# Side-chain substitutions in a minibinder against a Floricoccus IrrE-like protein

The target was an IrrE N-terminal-like domain-containing protein from Floricoccus, possibly a single domain of it, and the binder was a 63-residue miniprotein.

Target sequence: MDIKEKLKELGITIVYTYGIDAPGLYLPENSTIYINNNLIGVEVENAILHELGHYLNKHDLTSLSSSHLHFKQEAEADKYWINERVKEFLSLYENPPEYVDIYRFLNVYHIKNCYYDVAEELFKEYLTI

Starting binder sequence: QIYINFKGLSEKRIKNLVAVRVFEYLRERGYRASDKRVFLRLYRKVMRVVEANPDDGSVVLDL

Here is the predicted structure of the unmutated complex.
Amino acid sequence: MDIKEKLKELGITIVYTYGIDAPGLYLPENSTIYINNNLIGVEVENAILHELGHYLNKHDLTSLSSSHLHFKQEAEADKYWINERVKEFLSLYENPPEYVDIYRFLNVYHIKNCYYDVAEELFKEYLTI
Amino acid sequence: QIYINFKGLSEKRIKNLVAVRVFEYLRERGYRASDKRVFLRLYRKVMRVVEANPDDGSVVLDL
Repeated sequence: MDIKEKLKELGITIVYTYGIDAPGLYLPENSTIYINNNLIGVEVENAILHELGHYLNKHDLTSLSSSHLHFKQEAEADKYWINERVKEFLSLYENPPEYVDIYRFLNVYHIKNCYYDVAEELFKEYLTI
Repeated sequence: QIYINFKGLSEKRIKNLVAVRVFEYLRERGYRASDKRVFLRLYRKVMRVVEANPDDGSVVLDL
């Protein structure tokens, strides 16, 4: 998937700034994703995908919700982000593999090991085993 | 205090400038940008002044 083309279709602008200390933030009022300009490599797309996850799950960035709802929304955005990386990783194979080295996947995309179970669940869904 | 010069800028550029300046303001004061409620509250406060004074070309505001 070309992330730039998807953002263009959705009418979402990206602004890079050194002012933000988080990896990114989606501000619905501006149709803009703000990305920390200190990020490099695959981490840039990770942050963009995470914020796009908030948009696609219709998370209200301005939510005054409880801490439980906040964690749920972050988990949903993370699941979207990791799911996109799973699809990208599998697209590199001509034929679906019988198994995937989950730690290798996490390392390639700079995904923290705490996401191991999420990634494994997603691969199982695609590999139908 | 925050100062923003928006003279000659389009509406979208003004909004993005205000957002970036509020990020910087919060960072300078040790607030984490991950606190989205504080960011949004301050962003909207600045935008209200900008929208109330569209011909001024700038705004100075205590946050």

The target's site comprised strands carrying Leu25, Leu27 and Tyr34, loops bearing the acids Asp21, Glu29 and Asp60, and helices presenting Glu51, His54 and Glu74. The binder met it with two helices and the loop between them. All structures and binding effects below were computed, and none was measured. Each step altered the baseline, meaning the best design up to that point, and was judged against it.

## Step 1: Phe23Ile

Phe23, in the binder's first helix, rested against target Gly19, Ile20, Leu25 and Tyr34. The predicted effect of Phe23Ile on binding was unfavorable, and the baseline stood. Isoleucine reached the same residues, so the contacts alone did not explain the loss. A broad, flat ring may cover this hydrophobic patch better than a smaller, branched side chain.

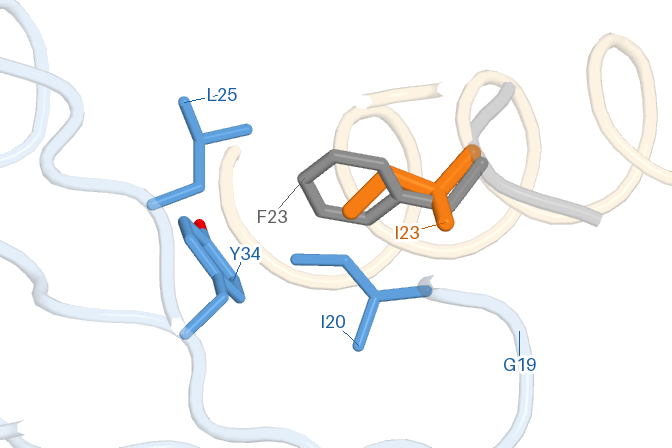
Phe23Ile beside target Gly19, Ile20, Leu25 and Tyr34, with the old side chain gray, the new one orange and target residues blue. The close-ups each come from a single predicted structure, whose polar contacts are dashed; some don't hold up in repeat predictions, and the text doesn't count them.

## Step 2: Arg44Lys

Arg44, in the binder's second helix, formed a salt bridge with target Glu29. Toward this target, lysine was computed to be the less favorable choice, and arginine stayed. Lys44 kept the positive charge but only grazed Glu29, suggesting that the bridge needed arginine's reach and forked guanidinium group.

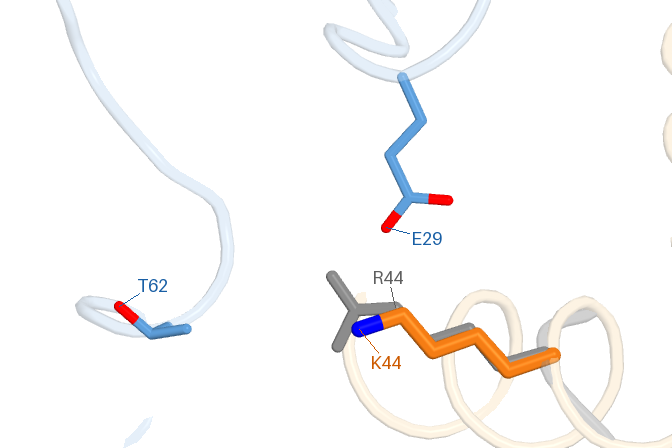
Arg44Lys with target Glu29 and Thr62.

## Step 3: Ala19Ser, Lys36Glu and Arg37Leu

Binder Ala19 lay against target Tyr34. Lys36 touched target Leu25 and Leu61 and paired with Glu74, while Arg37 rested on target Leu64 and Ser65. With these substitutions, the binder was predicted to bind far less tightly, and they were discarded. No reliable pose emerged. Placing a negative charge beside target Glu74 was a plausible cause, though its effect was not isolated.

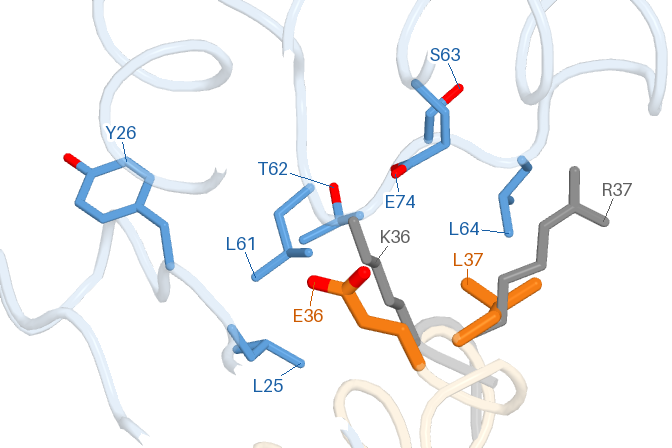
Lys36Glu and Arg37Leu laid onto the earlier design's pose, near target Leu25, Leu61, Leu64 and Glu74.

## Step 4: Lys12Gln

Lys12, in the binder's first helix, lay against target Thr13 and hydrogen-bonded to it. The modelled effect of Lys12Gln was about neutral for binding, so lysine remained. Gln12 bonded instead to target Thr32 and the backbone of Asn30. One set of polar contacts apparently compensated for the other.

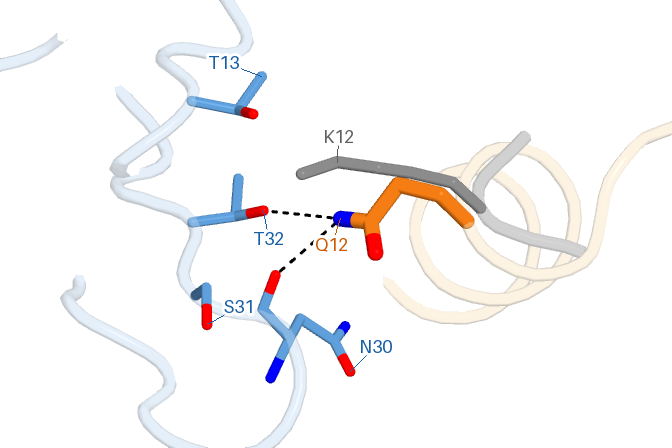
Lys12Gln with target Thr13, Asn30, Ser31 and Thr32.

## Step 5: Lys12Pro, Asn16Val and Arg44Lys

These binder positions held hydrogen bonds to target Thr13 and Tyr34 and the salt bridge to Glu29, respectively. Relative to the baseline, the substitutions made the predicted interaction much weaker, and none was kept. The complex could not be modelled with confidence. Proline can disrupt a helix, valine's side chain cannot hydrogen-bond, and Lys44 had already fared worse alone, so all three may have contributed.

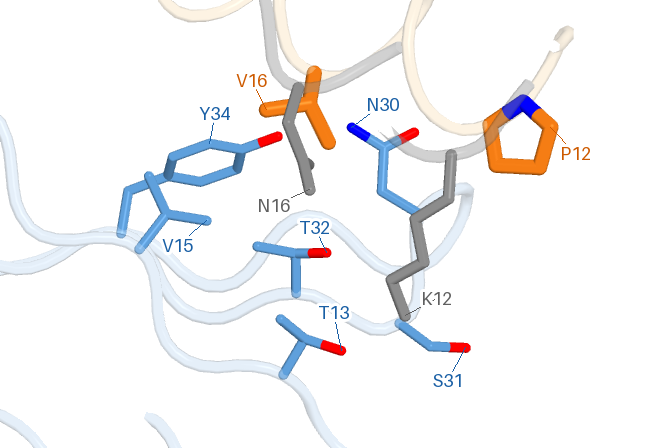
Asn16Val and Lys12Pro with target Thr13, Asn30, Thr32 and Tyr34.

## Step 6: Ala19Leu

The methyl group of Ala19, in the binder's first helix, sat against target Tyr34. The Ala19Leu variant was predicted to bind far worse and was dropped. It yielded no dependable pose. The helix probably approached the tyrosine too closely to leave room for leucine.

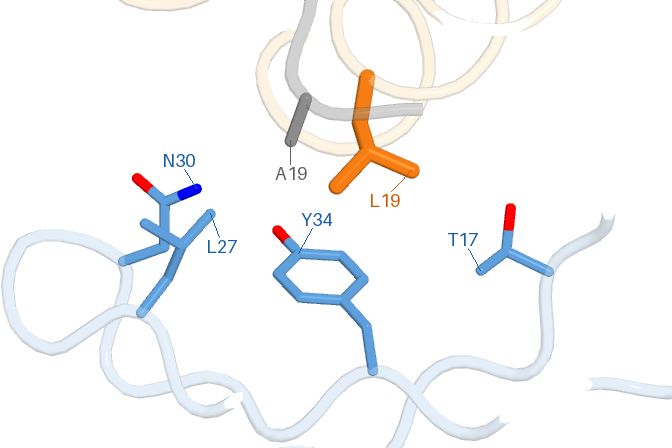
Ala19Leu with target Thr17, Leu27, Asn30 and Tyr34.

## Step 7: Arg37Gln

Arg37, in the binder's second helix, leaned on target loop residues Leu64 and Ser65. Arg37Gln had essentially no predicted effect on binding, and the baseline was unchanged. Glutamine merely brushed that loop, which suggested that arginine's contacts there contributed little at this stage.

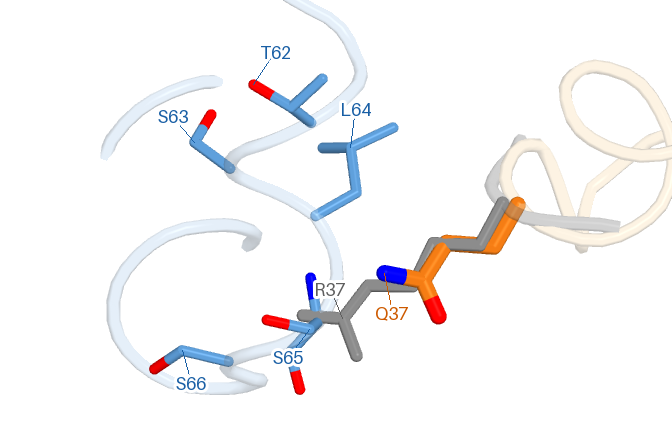
Arg37Gln beside the target loop from Thr62 to Ser66.

## Step 8: Ala33Leu

Ala33, in the binder's connecting loop, hydrogen-bonded through its backbone to target Asp21. Ala33Leu was computed to be favorable for this target and entered the baseline. Leucine settled against target Ile20, Ala22 and Leu25, extending the hydrophobic patch occupied by binder Phe23. The added nonpolar burial apparently outweighed the loss of the backbone bond and of Phe23's contact with target Gly19.

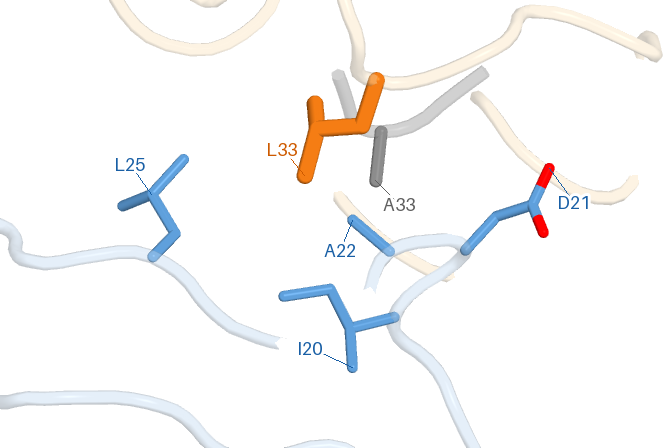
Ala33Leu with target Ile20, Asp21, Ala22 and Leu25.

## Step 9: Phe23Tyr, Glu24Gln and Ser34Gly

Binder Phe23 covered target Ile20, Leu25 and Tyr34, whereas Glu24 and Ser34 only skimmed target Gly19 and His70, respectively. With all three replaced, the binder appeared in the model to bind far less tightly, and the set was rejected.

Tyr23 bonded to target Asp21 and the backbone of Ala22 but left Tyr34, and Gln24 bonded to the backbone of target Gly19. Meanwhile, binder Lys12 and Asn16 lost hydrogen bonds to target Asn30, and Arg27 lost its bond to the backbone of target Tyr18. The new polar contacts may have drawn the first helix out of position, though no single substitution could be blamed.

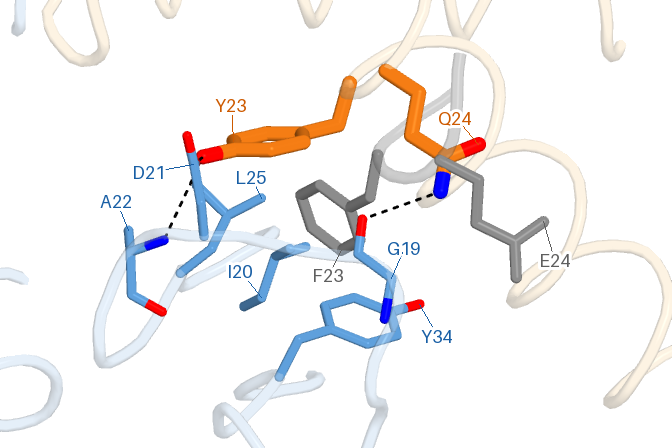
Phe23Tyr and Glu24Gln with target Gly19, Ile20, Asp21, Ala22, Leu25 and Tyr34.

## Step 10: Arg27Tyr, Arg32Ser and Leu33Ser

Binder Arg27 bonded to the backbone of target Tyr18 and touched Asp21, which Arg32 scarcely reached. Leu33 lay on target Ile20, Ala22 and Leu25. The combined effect was predicted to be unfavorable for binding, so the baseline held. Both serines hydrogen-bonded to target Asp21, but Tyr27 lost the backbone bond and Ser33 kept only Ile20 of leucine's packing partners. Hydrogen bonds that must compete with water may have been poor compensation.

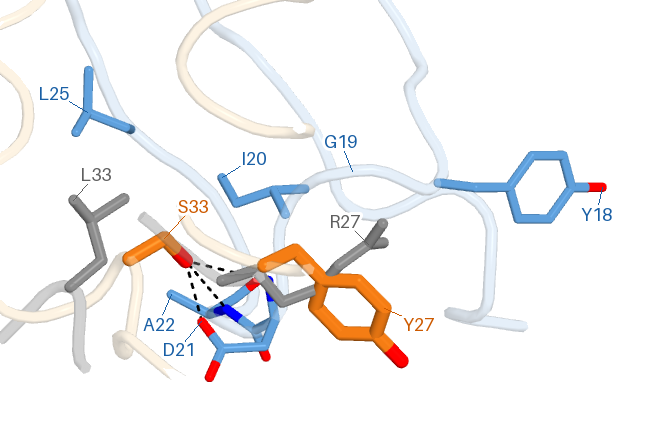
Leu33Ser and Arg27Tyr with target Tyr18, Ile20, Asp21, Ala22 and Leu25.

## Step 11: Arg44Asn

Binder Arg44 still paired with target Glu29. Compared with the baseline, Arg44Asn made the modelled interaction much weaker and was not adopted. The short, neutral asparagine found no lasting partner, and binder Leu33 and Lys36 lost contact with target Leu25 and Leu61, respectively. Together with the lysine result, this suggested that arginine anchored the second helix.

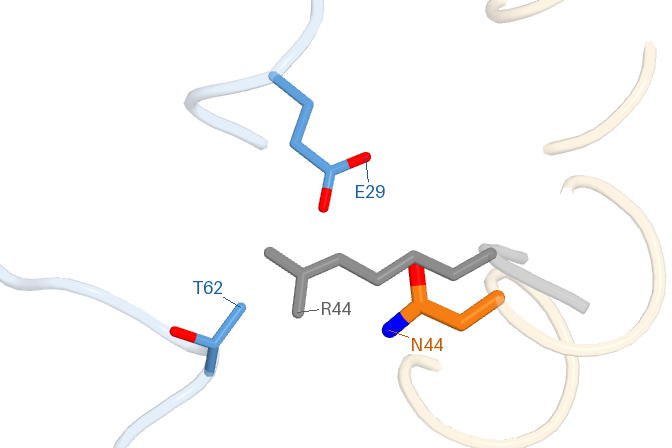
Arg44Asn with target Glu29 and Thr62.

## Step 12: Arg32Ser, Lys36Arg and Tyr43Phe

Binder Arg32 hardly touched target Asp21. Lys36 rested on target Leu25 and Leu61 and paired with Glu74, and Tyr43 lay on target Leu27. This variant was predicted to bind better and became the baseline.

Arg36 lay against target Leu25 and His54 and formed salt bridges with both Glu51 and Glu74. Phe43 touched target Leu27 and Glu29, while Ser32 made no persistent contact. A guanidinium group engaging two acids offered an attractive explanation, but the substitutions were not tested singly, so the gain belonged to the set.

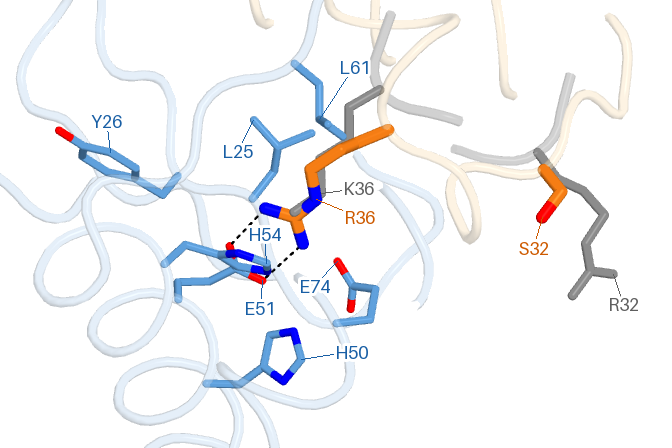
Lys36Arg and Arg32Ser with target Leu25, His50, Glu51, His54 and Glu74.

## Step 13: Asn16Glu, Phe23Tyr and Phe39Tyr

Binder Asn16 hydrogen-bonded to target Asn30 and Tyr34. Phe23 covered target Ile20, Leu25 and Tyr34, and Phe39 also touched Leu25. The predicted effect on binding was strongly unfavorable, and the set was discarded. No trustworthy pose was obtained. Adding hydroxyls to a hydrophobic patch and a charge at a neutral hydrogen-bonding site could each have been costly.

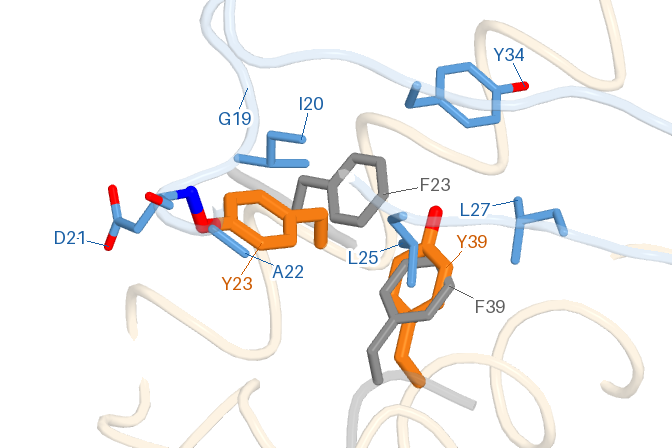
Phe23Tyr and Phe39Tyr with target Ile20, Asp21, Leu25, Leu27 and Tyr34.

## Step 14: Asn16Asp, Arg27Glu and Phe43Leu

Alongside Asn16's bonds to target Asn30 and Tyr34, binder Arg27 contacted target Tyr18, Gly19 and Asp21, and Phe43 contacted Leu27 and Glu29. For this target, the combination was computed to be highly unfavorable and was not kept. The binder's placement was uncertain. Aspartate lacks asparagine's hydrogen-bond donor, and Glu27 might repel target Asp21, but neither explanation was tested separately.

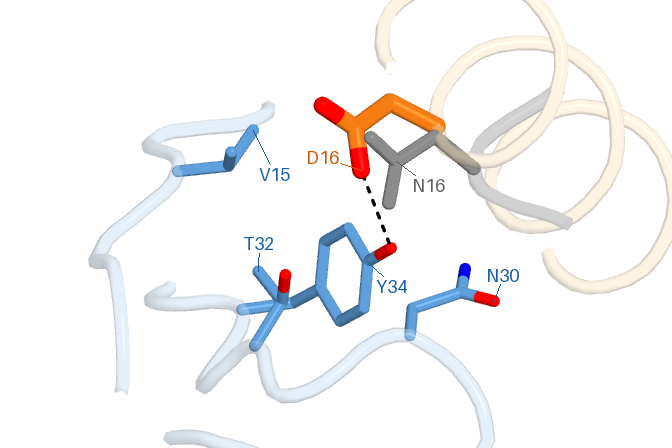
Asn16Asp with target Val15, Asn30, Thr32 and Tyr34.

## Step 15: Asn16Glu, Arg37Glu and Phe43Gln

Binder Asn16 and Phe43 had the partners just described, and Arg37 now touched target Leu61 and bonded to Ser67 and the backbone of Ser65. With these substitutions, the binder was expected to bind far less tightly, leaving the baseline in place. The model gave no credible pose. Adding negative charge near an acid-rich site while removing an aromatic contact may have been too disruptive.

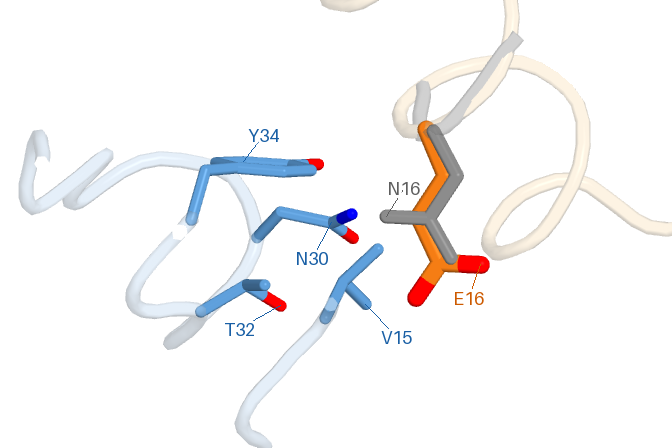
Asn16Glu laid onto the earlier design's pose, near target Val15, Asn30, Thr32 and Tyr34.

## Step 16: Glu24Asp

Glu24, in the binder's first helix, made only glancing contact with target Gly19. The modelled effect of Glu24Asp was unfavorable for binding, and glutamate stayed. Asp24 touched Gly19 just as lightly, so the local contacts offered no explanation. Elsewhere, binder Lys12 lost its hydrogen bonds and Phe23 left target Leu25. Aspartate's lower helix propensity may have unsettled the helix.

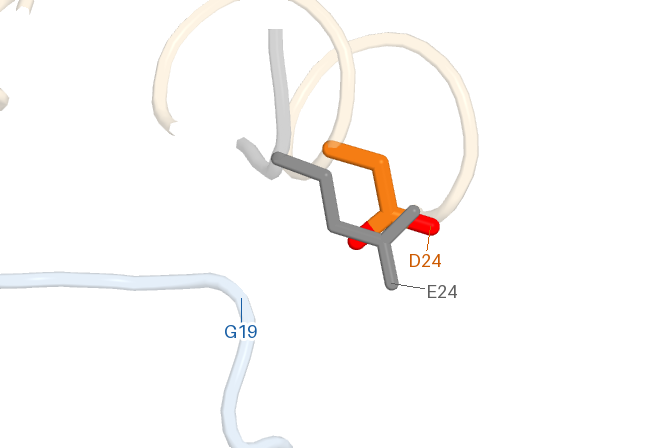
Glu24Asp with target Gly19.

## Step 17: Arg27Gly, Leu33Ala and Phe43Pro

Binder Arg27 and Leu33 together engaged the target loop from Tyr18 to Ala22, and Phe43 lay on target Leu27 and Glu29. Against the baseline, the predicted interaction became much weaker, and the variant was set aside. It had no well-defined pose. Three large contacting side chains had gone, and glycine and proline both tend to destabilize helices, so several causes were likely.

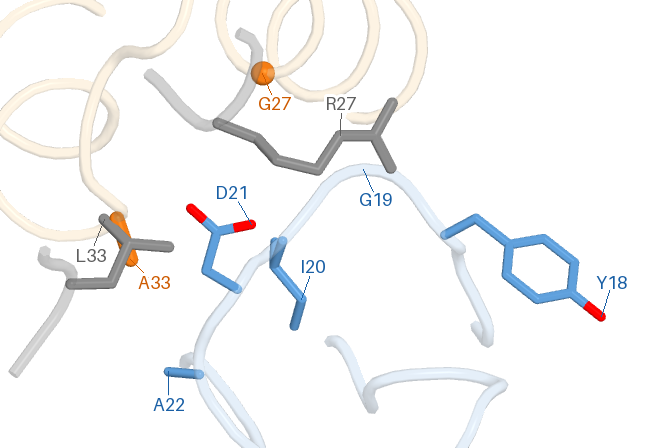
Arg27Gly and Leu33Ala beside the target loop from Tyr18 to Ala22.

## Step 18: Asn16Met

Binder Asn16 rested on target Tyr34 and hydrogen-bonded to both it and Asn30. The Asn16Met variant was predicted to bind far worse and was rejected. Methionine touched target Asn30 but made neither bond, and nearby binder Lys12 lost its bonds to target Asn30 and Thr32. The small amide seemed to organize a polar network that a longer, nonpolar side chain could not sustain.

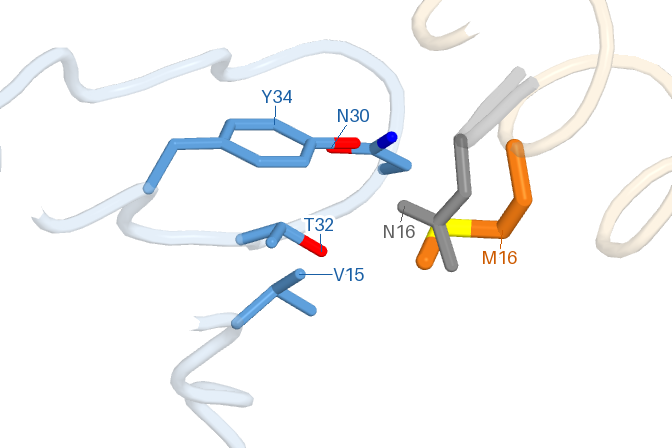
Asn16Met with target Val15, Asn30, Thr32 and Tyr34.

## Step 19: Asn16Gln

This substitution lengthened by one methylene the binder side chain linking target Asn30 and Tyr34. Its predicted effect on binding was strongly unfavorable, and asparagine was retained. No convincing pose was found. Since glutamine carries the same amide, the position apparently demanded the right length as well as the right chemistry.

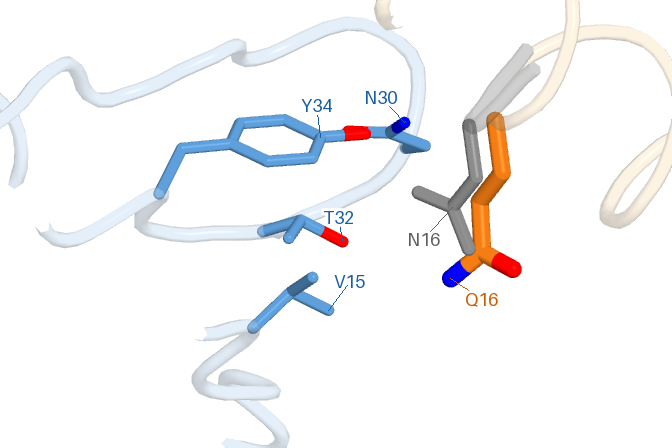
Asn16Gln with target Val15, Asn30, Thr32 and Tyr34.

## The final design

The best design was the baseline set in step 12, carrying Arg32Ser, Ala33Leu, Lys36Arg and Tyr43Phe. It was predicted to bind far better than the starting binder, with a confidently modelled interface.

Final binder sequence: QIYINFKGLSEKRIKNLVAVRVFEYLRERGYSLSDRRVFLRLFRKVMRVVEANPDDGSVVLDL

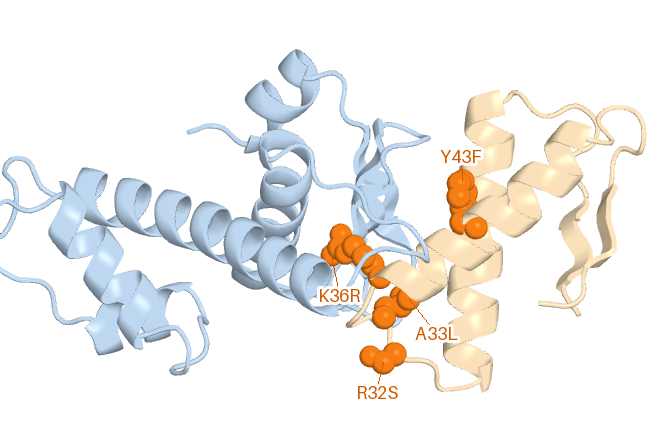
The final complex, with the target pale blue, the binder pale orange and side chains that differ from the start as orange spheres.

## What the target wants from a binder

In the binder's first helix, the predictions favored asparagine at 16 to link target Asn30 and Tyr34, small alanine at 19 against Tyr34, and phenylalanine at 23 over Ile20, Leu25 and Tyr34. In the loop, they favored leucine at 33 against target Ile20 and Ala22.

In the second helix, they favored arginine at 44, which in the final model paired with target Glu29 and Asp60. Arginine at 36, bridging target Glu51 and Glu74, and phenylalanine at 43, on target Leu27, were supported only jointly, along with Ser32. Binder positions 12 and 37 each tolerated glutamine in the starting design.

The predictions argued against bulk at binder position 19, longer side chains at 16, isoleucine at 23, aspartate at 24 and shorter side chains at 44. Less certainly, because these came only in combinations, they disfavored new acids facing the target, proline or glycine in the helices, and polar groups on the hydrophobic patch, even when those groups made new hydrogen bonds.